# Nanobody variants against cofactor assembly of complex C subunit B

The target is cofactor assembly of complex C subunit B from Prochlorococcus.

Target sequence: MIILCLVNAIAIDELSPSIQRSELIAALSSVSILLVGYLQKQVSINKPKKAVLEGTEAFYINAELPEILKNELAWGSKMILTATASSNIIIYYENKIVLKRGLFSTSVNSFKPGKTCISTSKSGKYISLVNTKYYPDKDEFESIVKNLPSLIVVPISTDGWIIVGGWSERCFTKSDEIWIEGWTKKLESIIING

Starting nanobody, numbered sequentially rather than by an antibody scheme: EVQLVESGGGLVQAGGSLRLSCAASGFYFSTKAMGWYRQAPGKQRVVVASIWAGDITDYPDSVKGRFTISRDNAKNTVYLQMNSLKPEDTAVYYCAKLVRPRDDADHWGQGTQVTVSS

All structures and outcomes here come from computation, and none is measured by experiment.

## The CDRs around target S121, K122 and T158

Q: Is binding predicted to be tighter or looser after swapping W to Y at binder position 52?

A: Far looser, so the starting design remains the parent, meaning the best design so far. Its CDR2 residue W52 rests against S121 and K122 in a target helix and T158 in a target loop. Tyrosine's smaller ring may span these two elements less well, though the variant has no reliable pose to confirm it.

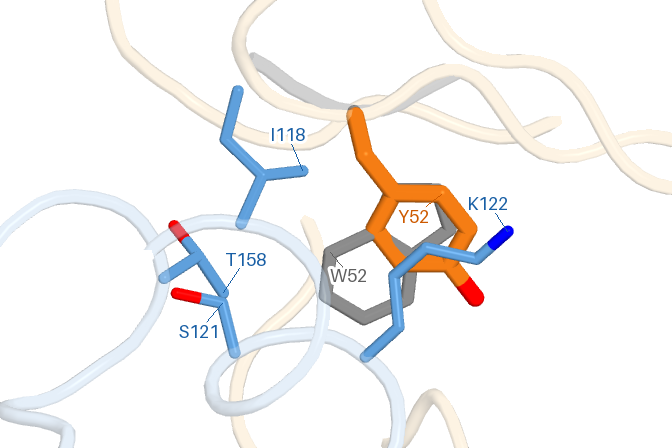
W to Y at position 52, overlaid on the parent's pose, with the old side chain in gray, the new one in orange and target I118, S121, K122 and T158 in blue. Dashes in these pictures mark polar contacts in a single prediction; only those that persist from model to model count as bonds in the text.

Q: Is the binder improved by G to P at position 54 together with L to T at position 98?

A: It appears not; predicted binding worsens sharply, and both swaps are dropped. In the parent, G54 in CDR2 makes no steady target contact, and L98 in CDR3 only grazes target T158. These contacts do not explain why the variant cannot be placed with confidence. Either swap might change the shape of its loop.

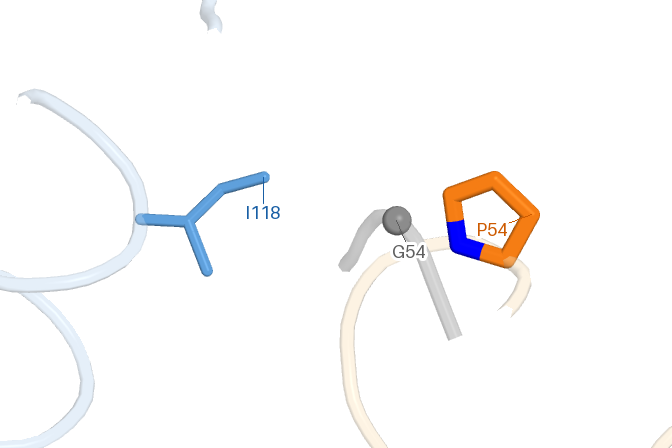
G to P at position 54, overlaid on the parent's pose near target I118.

Q: What is the verdict on V to N at position 99 with P to H at position 101: tighter, looser or the same?

A: Much looser in the prediction, so the parent stays. In its CDR3, V99 makes a backbone hydrogen bond to target S157, and P101 sits against target S121, G124 and S157. The variant has no dependable pose. Histidine might crowd this spot, or asparagine might reshape the loop, but their effects cannot be separated.

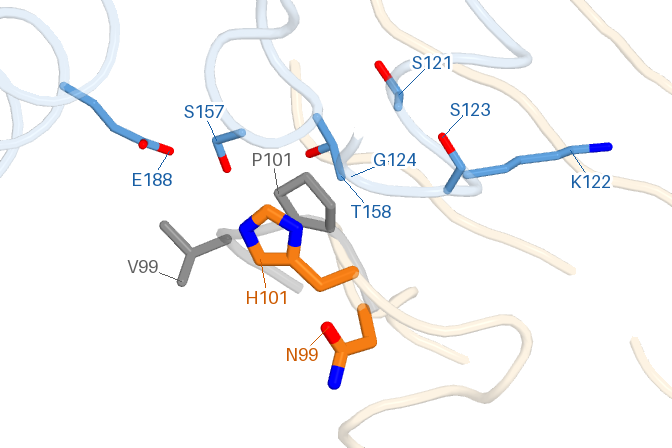
V to N at position 99 and P to H at position 101, with target S121 to G124, S157, T158 and E188.

Q: Following A to G at position 33, how does the design compare with the parent?

A: It is predicted to bind far worse and is set aside. Binder A33 in CDR1 touches target T158 and makes a backbone hydrogen bond to it. Glycine could form the same bond, yet no convincing pose emerges. Losing the methyl group probably removes a close fit and lets the backbone move more freely.

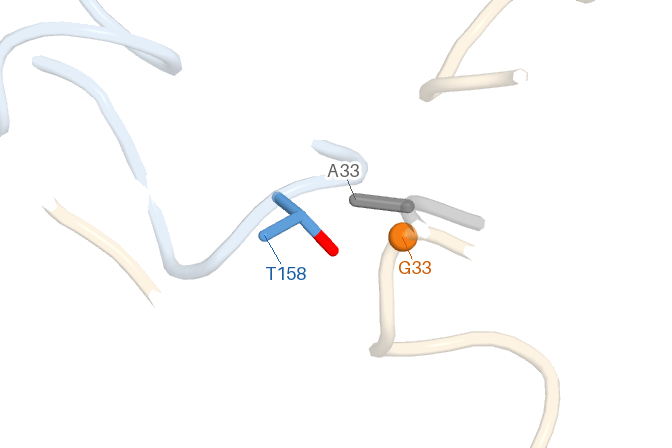
A to G at position 33, beside target T158.

## CDR1 at target N95 and D159

Q: Tighter or looser binding after T to N at position 31?

A: Far tighter, as modelled, and this design becomes the parent. Binder T31 lies against target N95 and D159 and hydrogen bonds to D159, whereas N31 only brushes those two and target T158. Its own contacts therefore do not explain the gain. Elsewhere, binder K32 gains packing against target E94 and binder A53 against target W161, while binder W52 loses touch with target S121. The benefit may come from the interface settling differently.

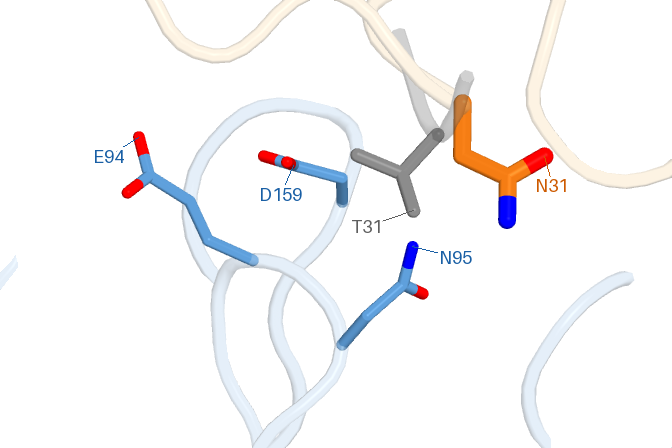
T to N at position 31, with target E94, N95 and D159.

## The binder loops along the target helices

Q: Does the binder improve with I to L at position 56 and R to K at position 100?

A: It appears not; computed binding is much worse, and neither swap is kept. In the parent, I56 in CDR2 leans on target K122, while R100 in CDR3 forms a salt bridge with target E188 and touches target I192. The variant has no trustworthy pose. Lysine keeps the charge but has less reach and fewer hydrogen bond donors, and leucine branches differently from isoleucine. Either difference could matter.

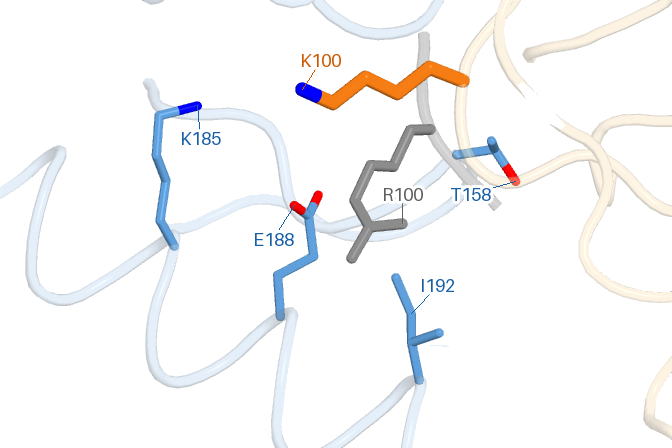
R to K at position 100, overlaid on the parent's pose with target T158, K185, E188 and I192.

Q: Tighter, looser or the same with S to G at position 30 and P to G at position 101?

A: Tighter, by prediction, and both swaps carry forward. Binder S30 skims target N95 and D159, and G30 skims only N95. Binder P101 rests on target S123 and G124, whereas G101 forms a backbone-to-backbone hydrogen bond with target S121. Glycine offers flexibility and the backbone NH that proline lacks, which may help, although neither swap is tested alone.

Other contacts shift too. Binder N31 gains a hydrogen bond to target N95, and binder W52 and A53 settle against target S121 and I118, respectively. Binder Y28 loses its packing with target N95, and binder V99 lets go of target S157 and I192.

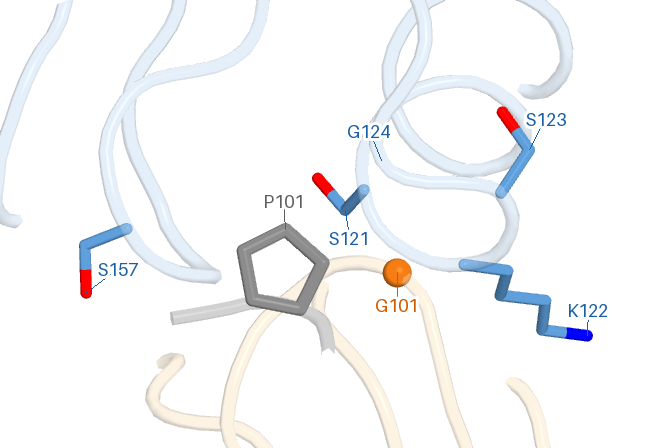
P to G at position 101, with target S121 to G124 and S157.

Q: After I to S at position 56, how does binding compare with the parent's?

A: It is predicted to be better, making this design the new parent. Binder I56, which lies against target I118 before the swap, gives way to a serine that hydrogen bonds to target K122. A small hydroxyl side chain may suit the neighbourhood of this lysine better than a branched hydrocarbon does.

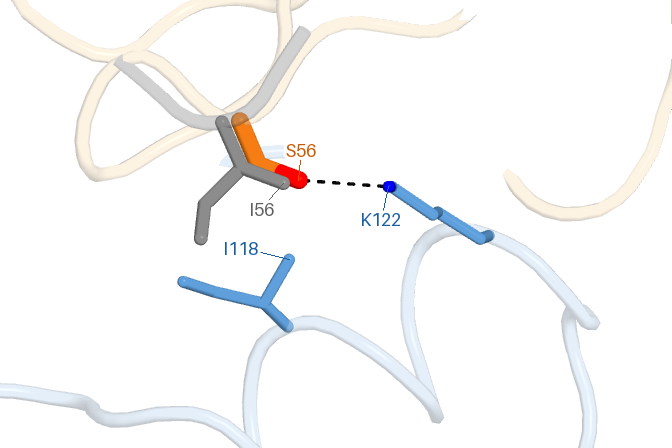
I to S at position 56, with target I118 and K122.

Q: On this parent, is binding tighter or looser after W to Y at position 52?

A: Looser in the model, so tryptophan stays. Binder Y52 still meets target S121 and K122 but no longer reaches T158, and binder A53 loses contact with target W161. Tyrosine thus fares worse in two backgrounds, suggesting that the larger ring helps bridge the target's helix and loop.

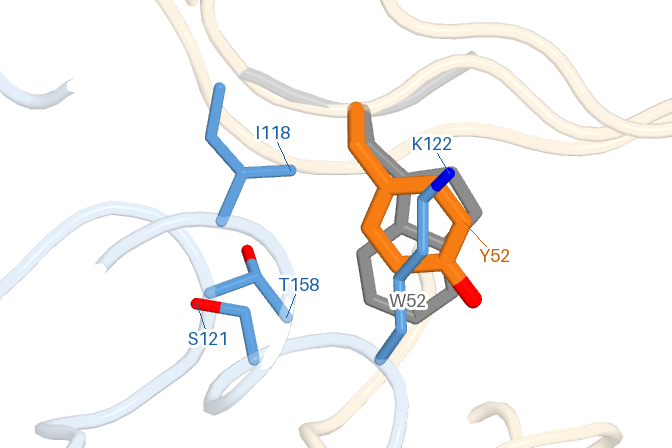
W to Y at position 52, with target I118, S121, K122 and T158.

## The target loops around E94, N95 and T158

Q: Is the binder improved by G to D at position 30?

A: It appears not; predicted binding hardly changes, and G30 is kept. Binder G30 grazes target N95, and aspartate adds only a faint contact with target D159. Binder R102 gains a backbone-to-backbone hydrogen bond with target K122, while binder K32 loses its hydrogen bond to target Y93. Position 30 seems too peripheral for the added charge to matter.

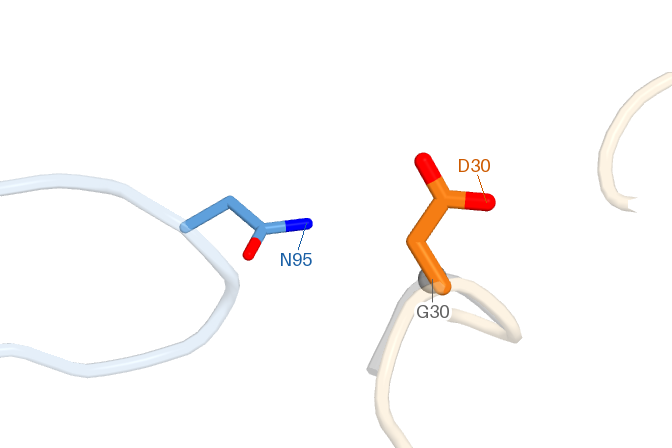
G to D at position 30, beside target N95.

Q: What is the verdict on K to N at position 32 with G to L at position 101?

A: Far looser predicted binding, so both swaps are discarded. Binder K32 packs against target E94 and D159, forms salt bridges with both, and hydrogen bonds to target Y93. Binder G101 bonds to the backbone of target S121. No reliable pose is found for the variant. The short, neutral asparagine cannot make salt bridges, and leucine may obstruct the close backbone approach, so either could be responsible.

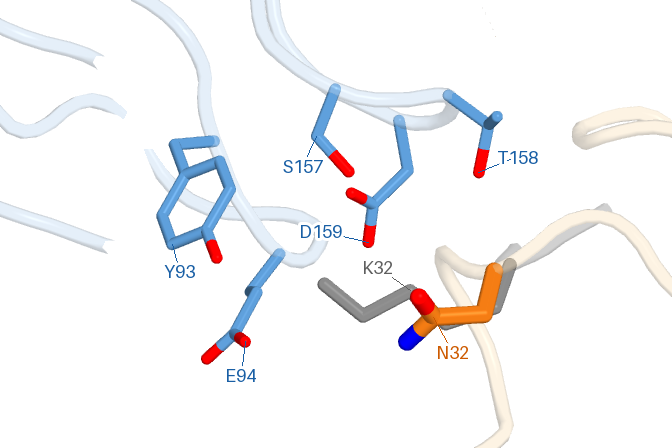
K to N at position 32, overlaid on the parent's pose with target Y93, E94, S157, T158 and D159.

Q: Following V to T at position 99, how does the design compare with the parent?

A: It is expected to bind comparably, and the parent is retained. Valine and threonine have similar shapes, and both make only glancing contact with target T158. The backbone bond between binder R102 and target K122 appears here too, without evident benefit.

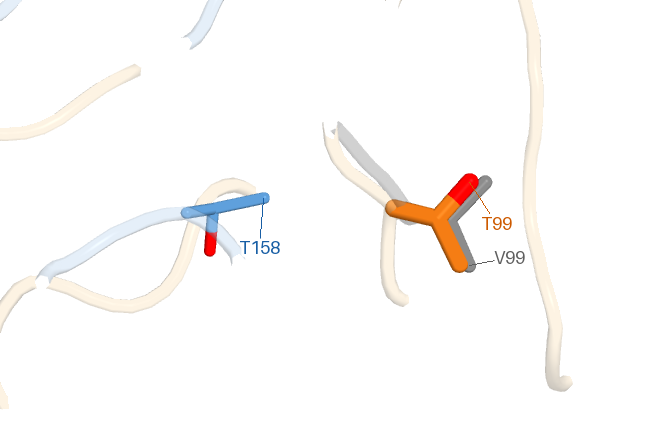
V to T at position 99, beside target T158.

Q: Tighter or looser after Y to F at position 28?

A: Neither, really, in the prediction, and Y28 stays. This CDR1 tyrosine lies against target E94 and N95, hydrogen bonding to the E94 backbone and to N95. Phenylalanine keeps the packing without those bonds, suggesting that the hydroxyl adds little. Again, binder R102 gains its backbone bond with target K122, and binder K32 loses its bond to target Y93.

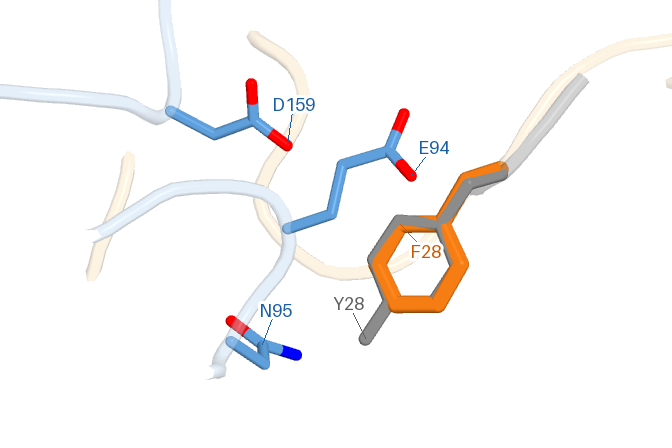
Y to F at position 28, with target E94, N95 and D159.

Q: Do W to Q at position 52 and R to Q at position 100 improve the binder?

A: It appears not; modelled binding falls steeply, and the parent stands. Binder W52 covers target S121, K122 and T158. Binder R100 lies along target S121, P155, S157 and E188, with a salt bridge to E188 and a hydrogen bond to the backbone of target G124. The variant cannot be placed reliably. Glutamine supplies neither a broad ring nor a positive charge, and either loss may contribute.

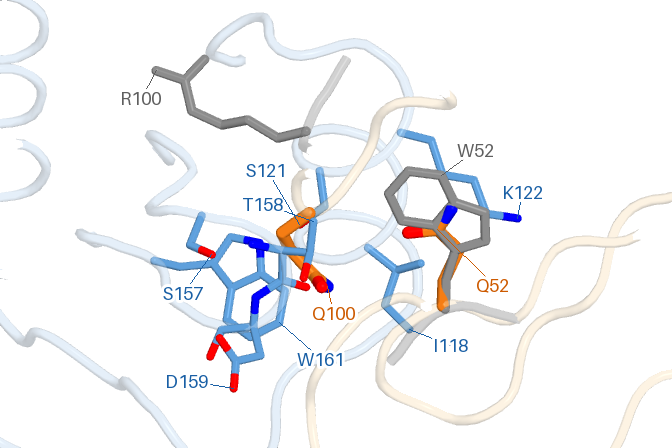
W to Q at position 52 and R to Q at position 100, overlaid on the parent's pose with target residues including S121, K122, S157 and T158.

Q: Tighter, looser or the same after G to R at position 30?

A: About the same, as computed, so the swap is not kept. Binder R30 rests against target N95, which glycine only brushes, while binder K32 loses its hydrogen bond to target Y93. With aspartate also making little difference, this position appears to accept either charge.

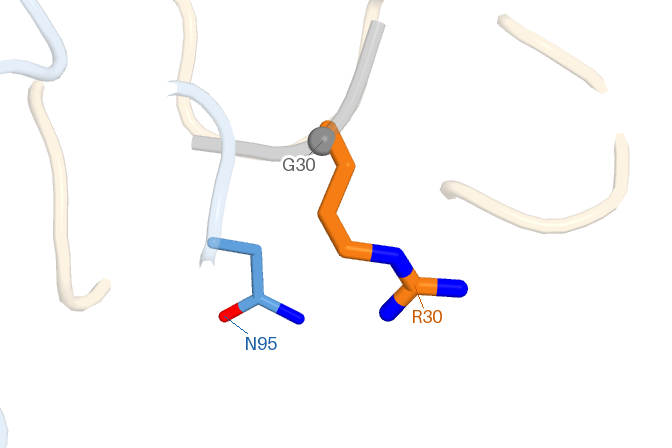
G to R at position 30, beside target N95.

## The whole interface

The best design combines S to G at position 30, T to N at position 31, I to S at position 56 and P to G at position 101. It has a confidently modelled interface and is predicted to bind far better than the start.

Final sequence: EVQLVESGGGLVQAGGSLRLSCAASGFYFGNKAMGWYRQAPGKQRVVVASIWAGDSTDYPDSVKGRFTISRDNAKNTVYLQMNSLKPEDTAVYYCAKLVRGRDDADHWGQGTQVTVSS

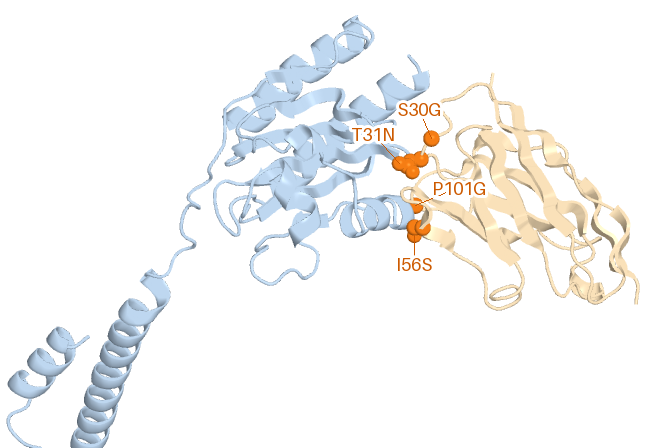
The final complex, with the target in pale blue, the binder in pale orange and the side chains that differ from the start as orange spheres.

The predictions favor a binder with positive side chains facing the target's acidic residues: K32 at target E94 and D159, and R100 at target E188, though both are changed only in paired swaps. Single swaps support tryptophan at binder position 52, spanning target S121, K122 and T158, and alanine at 33, against target T158. They also favor asparagine over threonine at 31, near target N95, and serine over isoleucine at 56, where it joins binder D58 in engaging target K122. Glycine at 101, introduced alongside G30, bonds to the backbone of target S121.

The modelled binder tolerates phenylalanine at 28, either charge at 30 and threonine at 99. The predictions argue against shrinking residues 33 or 52. Less specifically, the paired swaps caution against replacing K32 or R100, placing a bulky residue at 101, or combining proline at 54 with threonine at 98.